Side-chain replacements in a minibinder against a Bacteroidota VWA domain-containing protein

Target sequence: MRIILLLADTQGWLNEMGSQVIHSIQTAAKKLFSNKTYRLSVTAFAHIIERHYYKTLRHPGTGKFDVSLSEILQLIKDAATIDPQPMKGSVYFKRSLALSTAIGINKNGESSHTLTVISDEAGNIITAYPE

Starting binder, 94 residues: GTRTTLRIRLIGKDILLDTYTVRDLDTGEELIINVPARIPEKTRDAVRAAFLLSIAQAVMVAAENGFTFNESKFDFDAIIDEMLRLLKEGEENQ

The target was a VWA domain-containing protein from Bacteroidota, or possibly one domain of it. Every structure described here, and every gain, loss or tie, was a computed estimate rather than a measurement.

The site centered on a hydrophobic patch formed by target Val42, Phe45, Ala46, Leu69 and Leu73. The binder's first helix covered it with Leu53, Ala56, Gln57, Val59 and Met60. At its charged rim, binder Leu52 rested on target Glu50, while binder Arg48 and Asp45 formed salt bridges with target Glu50 and Arg58, respectively. The binder loop after the helix met target Tyr53, Lys55 and Leu69. Each design was made from, and compared with, the best so far, called the incumbent.

The first design changed binder Arg48 to Phe and Met60 to Asp. For predicted binding, the pair was very harmful. No reliable complex emerged, leaving only the old contacts to interpret. Met60 had nestled among target Leu40, Ser41, Val42, Phe45 and Leu73, where burying a carboxylate would probably be costly, and phenylalanine could not keep Arg48's salt bridge. Either replacement could have been responsible.

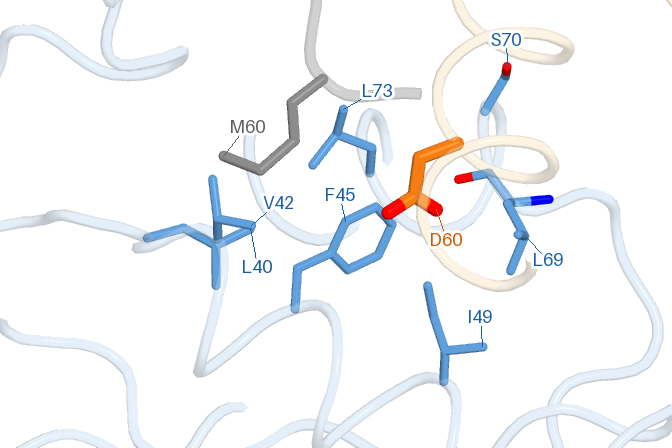
Met60 to Asp, overlaid on the earlier pose, with the old side chain gray, the new one orange, and target residues including Val42, Phe45 and Leu73 blue. Dashes in these pictures mark polar contacts in a single prediction; the text goes by what most predictions agree on, which may be fewer bonds.

After binder Asn34 to Phe and Phe67 to Leu, the design was predicted to hold the target about as tightly as the incumbent, which stayed. The old residues had only grazed target Leu6 and Arg2, respectively, and neither new one found a lasting partner. Hydrophobic side chains presumably offered little without a surface to cover.

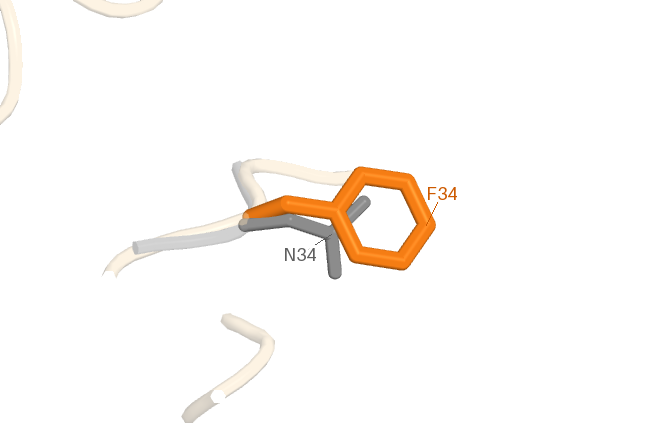
Asn34 to Phe, overlaid on the new pose, with no target residue close enough to draw.

Swapping in Leu31 to Met and Leu52 to Gln left the binder with weaker predicted binding. Position 31 had no stable contact either way. Gln52 lay against target Ile49 and hydrogen-bonded to Glu50, but the binder shifted and its Arg48 lost the salt bridge to that glutamate. The added hydrogen bond may not have repaid the cost of taking an amide out of water.

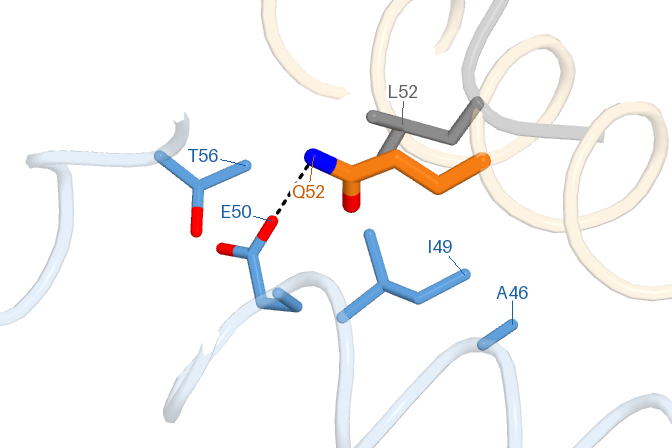
Leu52 to Gln beside target Ala46, Ile49, Glu50 and Thr56.

With binder Val35 to Leu and Leu52 to Phe, computed affinity showed no real departure from the incumbent's, and neither was kept. Position 35 remained out of steady contact. Phe52 reached beyond target Glu50 to Ile49 and Thr56, suggesting that this rim had room for a larger nonpolar group without rewarding it.

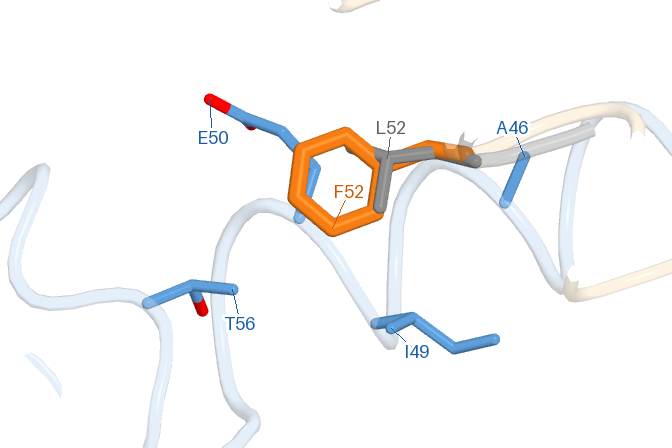
Leu52 to Phe, overlaid on the new pose, beside target Ile49, Glu50 and Thr56.

When the binder underwent Glu30 to Gln and Ala56 to Glu, its complex was predicted to form far less readily. The binder could not be placed with confidence. Glu30 had merely brushed target Met1, whereas Ala56 had pressed its methyl group against target Phe45 and Ala46. Forcing a longer, charged side chain into that nonpolar spot was the likelier problem.

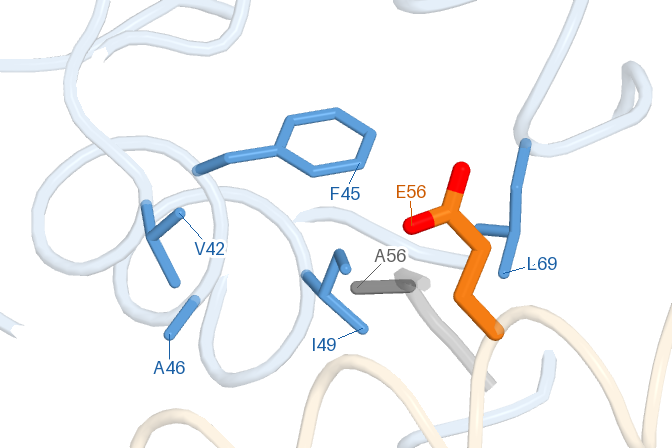
Ala56 to Glu among target Val42, Phe45, Ala46, Ile49 and Leu69.

Ile32 to Gly and Ala56 to Val, placed in the incumbent, shifted predicted binding very unfavorably. Again there was no dependable arrangement. Valine is nonpolar, so size as well as charge may have mattered against target Phe45 and Ala46. However, although binder Ile32 had only skimmed target Met1, a flexible glycine there could have destabilized the binder's third strand.

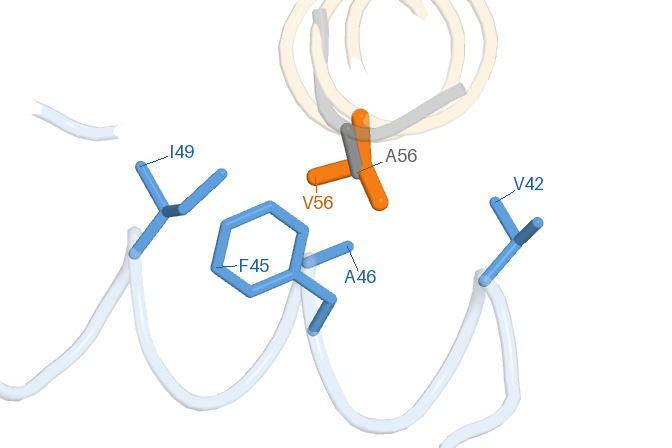
Ala56 to Val, overlaid on the earlier pose, near target Val42, Phe45, Ala46 and Ile49.

Next came binder Arg44 to Lys and Glu71 to Asp. For predicted binding they were beneficial, and both passed into a new incumbent. Position 44 had no persistent contact before or after. Glu71 had hydrogen-bonded to target Tyr53 and the Leu69 backbone. Asp71 kept the Tyr53 bond, sat against both residues, and added a salt bridge and a backbone hydrogen bond to target Lys55. The shorter acid plausibly fitted this niche better, although the shifted binder lost its Arg48 salt bridge and Ser72 backbone bond.

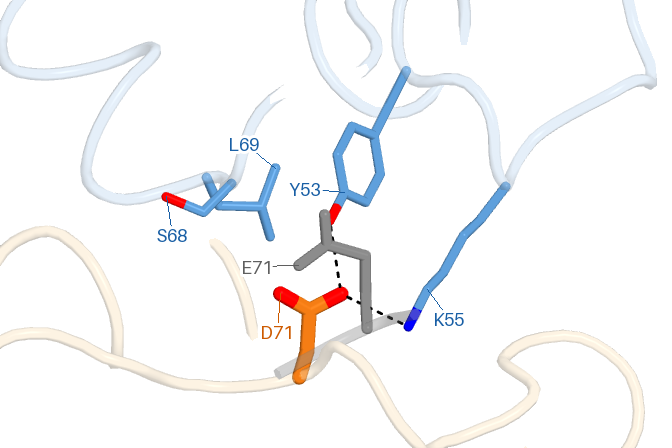
Glu71 to Asp beside target Tyr53, Lys55, Ser68 and Leu69.

After Val35 to Ile and Glu92 to Lys, the binder was expected to hold on more loosely than the new incumbent. Neither position engaged the target steadily in either design. The binder moved, bringing its Ile39 onto target Trp13 and its Leu53 onto target Val42, while its Glu64 left target Ala28 and Leu32. These contacts did not clearly explain the decline.

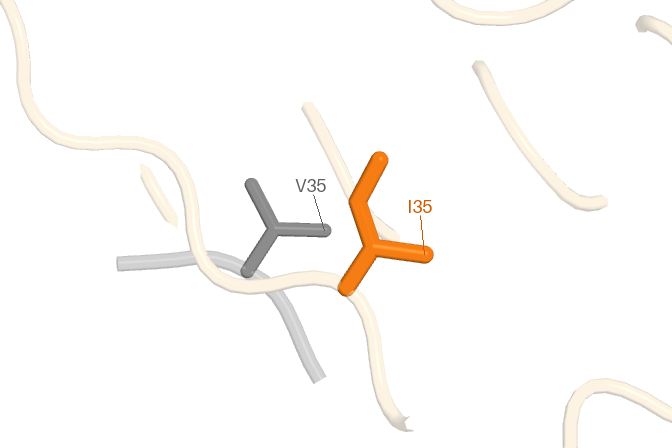
Val35 to Ile, overlaid on the new pose, with no target residue within drawing distance.

Swapping in Asp18 to Leu and Glu92 to Lys made a far stronger predicted binder, which became the incumbent. Neither position had a stable target contact before or after, so the effect was probably indirect. In the shifted complex, binder Glu30 paired backbones with target Arg2, binder Ile32 met target Ile3, and binder Ile55 met target Leu69. Leucine suits a strand better than aspartate and may have steadied the binder's sheet. Lys92 had also appeared in the preceding design, which pointed toward Leu18 without isolating it.

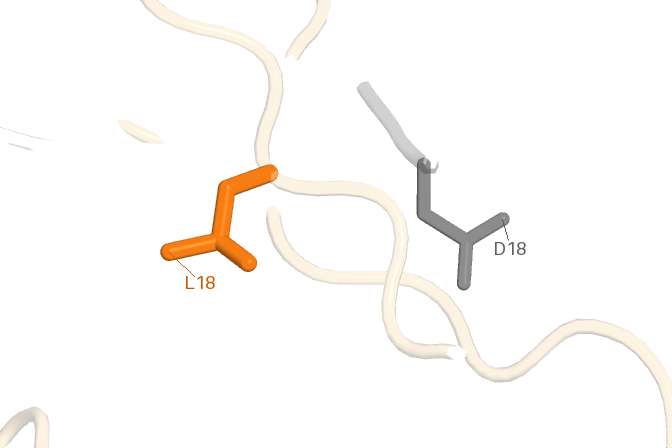
Asp18 to Leu, overlaid on the new pose, with no target residue near enough to show.

For binder Glu30 to Lys and Phe69 to Leu, computed affinity stayed near the incumbent's, and the pair was set aside. Position 30 lost its backbone bond to target Arg2, apparently at little cost. Leu69 kept the hydrogen bond to target Ser70, which came from the binder's backbone and needed no aromatic ring.

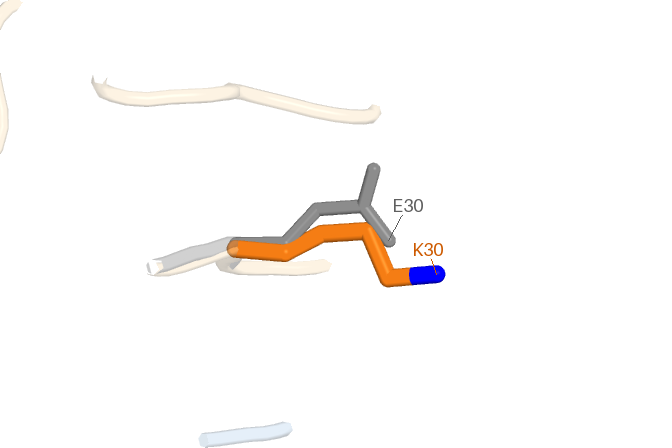
Glu30 to Lys, overlaid on the new pose, with no target residue close enough to draw.

When the binder underwent Val35 to Ile and Ala63 to Leu, its complex was expected to form less readily. Position 35 lost a glancing contact with target Ala8. Leu63 leaned on target Leu73, which alanine had hardly reached, but binder Met60 lost that same partner and binder Asp71 lost a hydrogen bond to the target Leu69 backbone. The added bulk may have displaced more useful contacts.

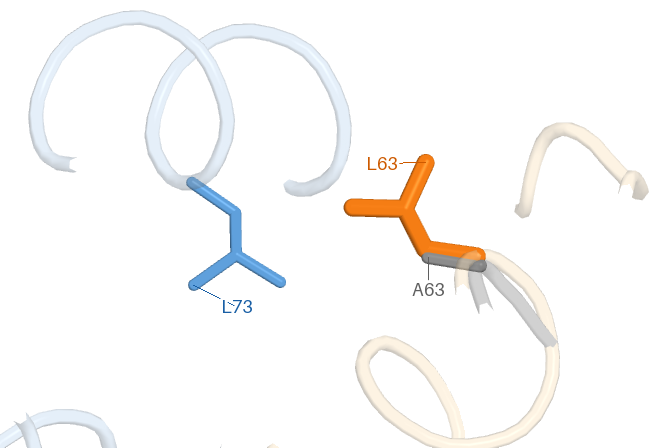
Ala63 to Leu, overlaid on the new pose, beside target Leu73.

Placed in the incumbent, Thr68 to Leu and Asp71 to Met shifted modelled binding sharply for the worse. No trustworthy complex remained to inspect. Thr68 had scarcely met target Ser70, but Asp71 had tied the loop to target Tyr53, Lys55 and Leu69. Methionine could not reproduce the carboxylate's hydrogen bonds or salt bridge, making it the stronger suspect.

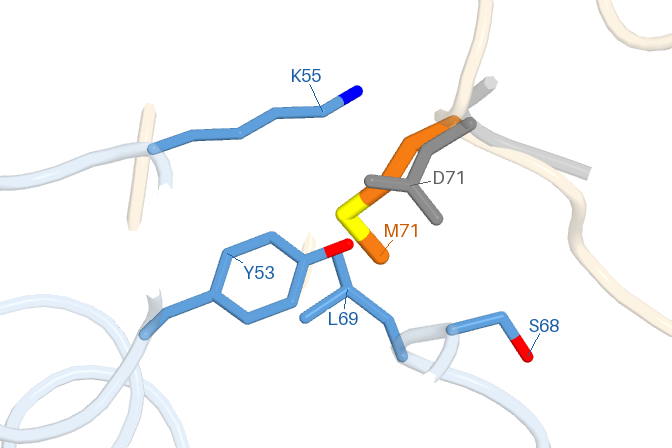
Asp71 to Met, overlaid on the earlier pose, near target Tyr53, Lys55, Ser68 and Leu69.

For predicted binding, binder Asn34 to Phe with Ala56 to Ile was very harmful. Phe34 preserved the incumbent's backbone bond to target Leu6 and added contact with target Leu5. Ile56 still met target Phe45 and Ala46 and also reached Leu32, but binder Leu53, Gln57 and Val59 came away from target Ala46, Val42 and Phe45, respectively. Taken with the glutamate and valine designs, this suggested that larger residues at position 56 kept the helix from seating.

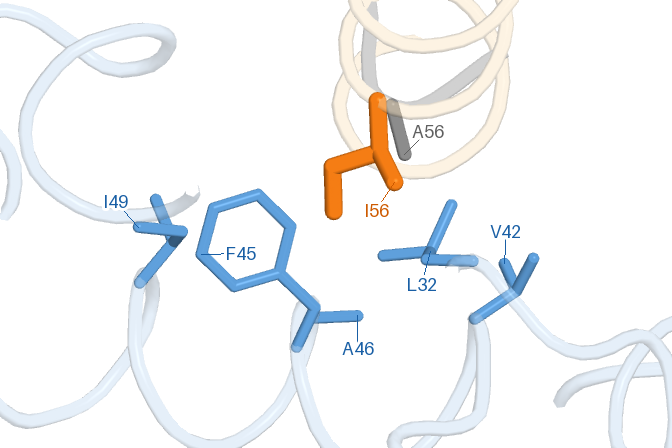
Ala56 to Ile, overlaid on the new pose, among target Leu32, Val42, Phe45 and Ala46.

After Glu30 to Phe and Ile33 to Val, the binder's modelled grip was about as tight as the incumbent's, so neither was carried forward. Position 30 traded its backbone bond with target Arg2 for nonpolar contact with target Met1 and Ile3, perhaps an even exchange. Position 33 gave up only a faint touch on target Leu6.

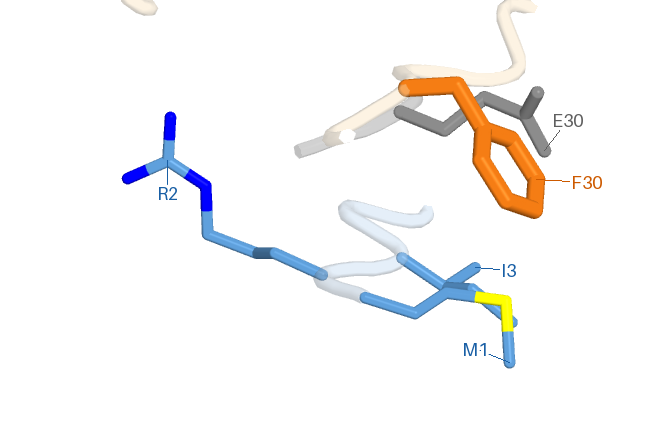
Glu30 to Phe beside target Met1, Arg2 and Ile3.

Swapping in Leu52 to Ser and Ser72 to Leu left a weaker predicted binder. Ser52 still touched target Glu50, and Leu72 turned a marginal contact with target Lys55 into a backbone hydrogen bond, so no lost partner explained the result. Like glutamine earlier, serine offered less nonpolar surface at position 52, a possible common cause.

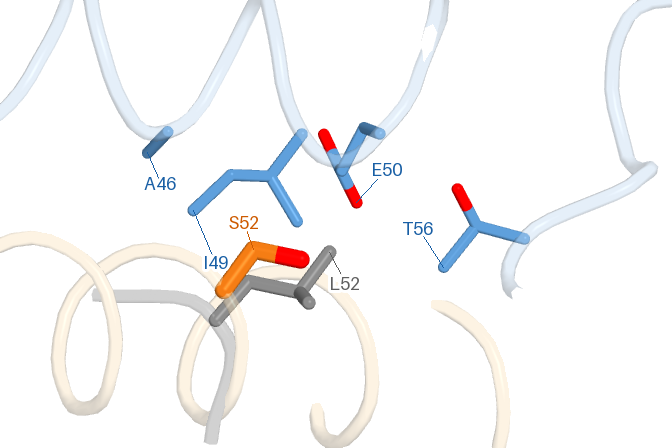
Leu52 to Ser beside target Ala46, Ile49, Glu50 and Thr56.

With binder Arg48 to His and Leu53 to Lys, predicted affinity roughly matched that of the incumbent, which was retained. His48 hydrogen-bonded to target Arg58, where arginine had put like charges together. Lys53 gave up leucine's packing on target Ala46 and only skirted that residue, Val42 and Thr43. A gain and a loss may have cancelled, or both may have mattered little.

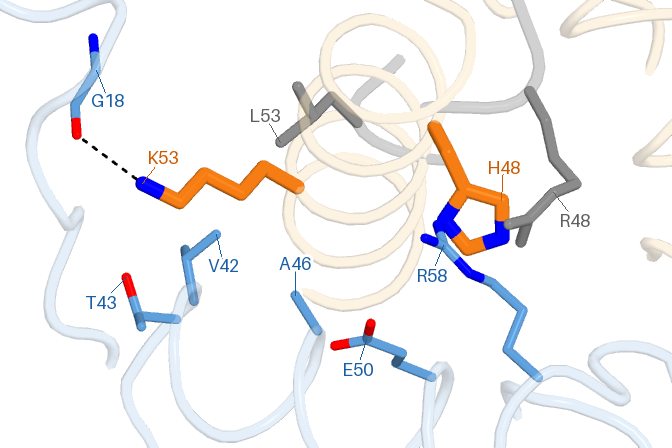
Leu53 to Lys and Arg48 to His near target Val42, Thr43, Ala46, Glu50 and Arg58.

When the binder underwent Arg23 to Lys and Gln57 to Leu, its complex was predicted to form about as readily, and the incumbent stood. Position 23 had no lasting contact either way. Leu57 rested on target Val42 as glutamine had, suggesting that this contact accepted polar and nonpolar side chains alike.

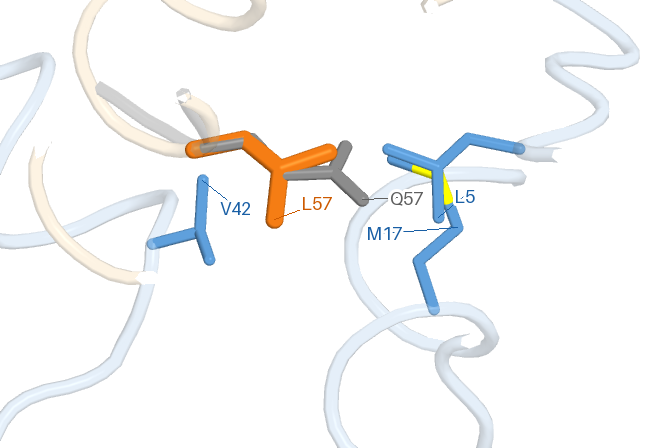
Gln57 to Leu, overlaid on the new pose, near target Leu5, Met17 and Val42.

Pro36 to Phe and Asp71 to Gln, placed in the incumbent, shifted computed binding very unfavorably. Proline had only grazed target Ala8, whereas Phe36 paired backbones with target Leu6 and Ala8 and lay on Leu7. Gln71 kept the hydrogen bond to target Tyr53 but lost the salt bridge and backbone bond to target Lys55, along with the bond to the target Leu69 backbone. As with methionine, removing the charge probably mattered, and the extra strand contacts did not rescue the design.

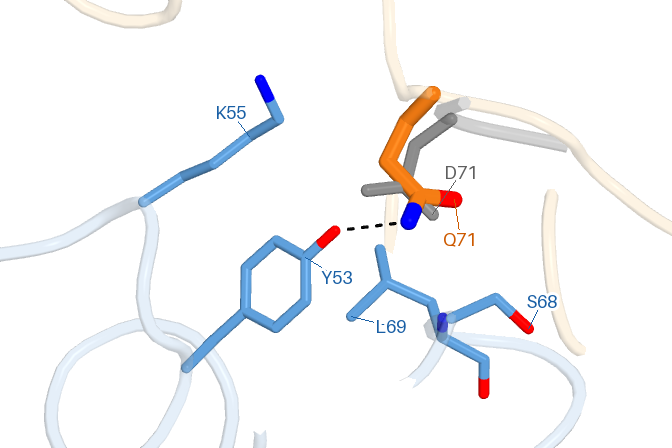
Asp71 to Gln beside target Tyr53, Lys55, Ser68 and Leu69.

For predicted binding, binder Val35 to Ile with Thr68 to Glu was inconsequential, and neither was adopted. Position 35 moved from the fringe of target Ala8 onto target Leu7, while Glu68, like threonine, hardly reached target Ser70. Ile35 had accompanied earlier declines, so it appeared neither helpful nor invariably harmful.

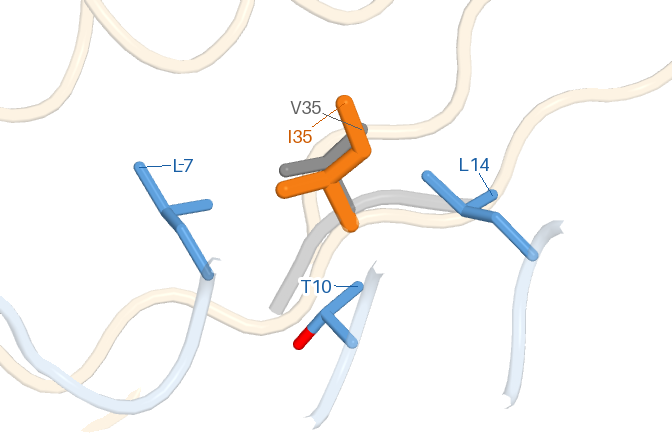
Val35 to Ile, overlaid on the new pose, near target Leu7, Thr10 and Leu14.

The best design overall carried Asp18 to Leu, Arg44 to Lys, Glu71 to Asp and Glu92 to Lys. It was predicted to bind far better than the starting binder, with a confidently modelled interface.

Final binder: GTRTTLRIRLIGKDILLLTYTVRDLDTGEELIINVPARIPEKTKDAVRAAFLLSIAQAVMVAAENGFTFNDSKFDFDAIIDEMLRLLKEGEKNQ

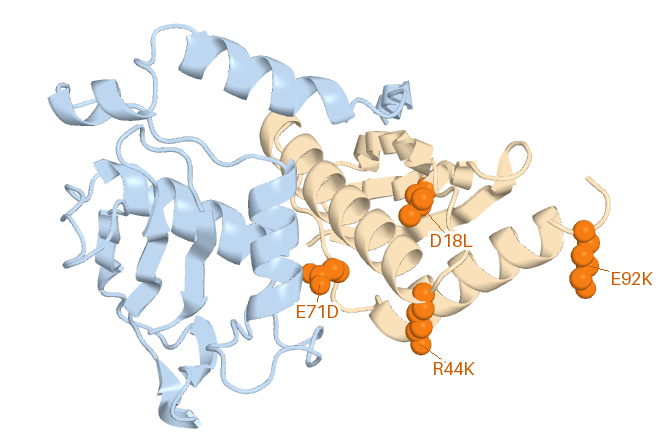
The whole final complex, with the target pale blue, the binder pale orange, and side chains that differ from the start as orange spheres.

The predictions favored a binder helix seated closely on the hydrophobic patch around target Phe45, with a small alanine at position 56 and nonpolar Val59 and Met60 beside it. At binder position 52, against target Glu50, they preferred leucine or phenylalanine to glutamine or serine. In the following loop they favored an acid at position 71, with aspartate best placed to engage target Tyr53, Lys55 and Leu69. The binder's third strand extended the interface by pairing its Glu30, Ile32 and Asn34 backbones with target Arg2, Ile4 and Leu6, although position 30 tolerated quite different side chains.

Because replacements came in pairs, these assignments remained inferences, and the largest predicted gain came from residues outside the interface. The choices to avoid, as far as the predictions went, were bulk at binder position 56, a neutral residue at 71 and a polar one at 52, and, less certainly, an acid at 60, a larger residue at 63 or glycine at 32.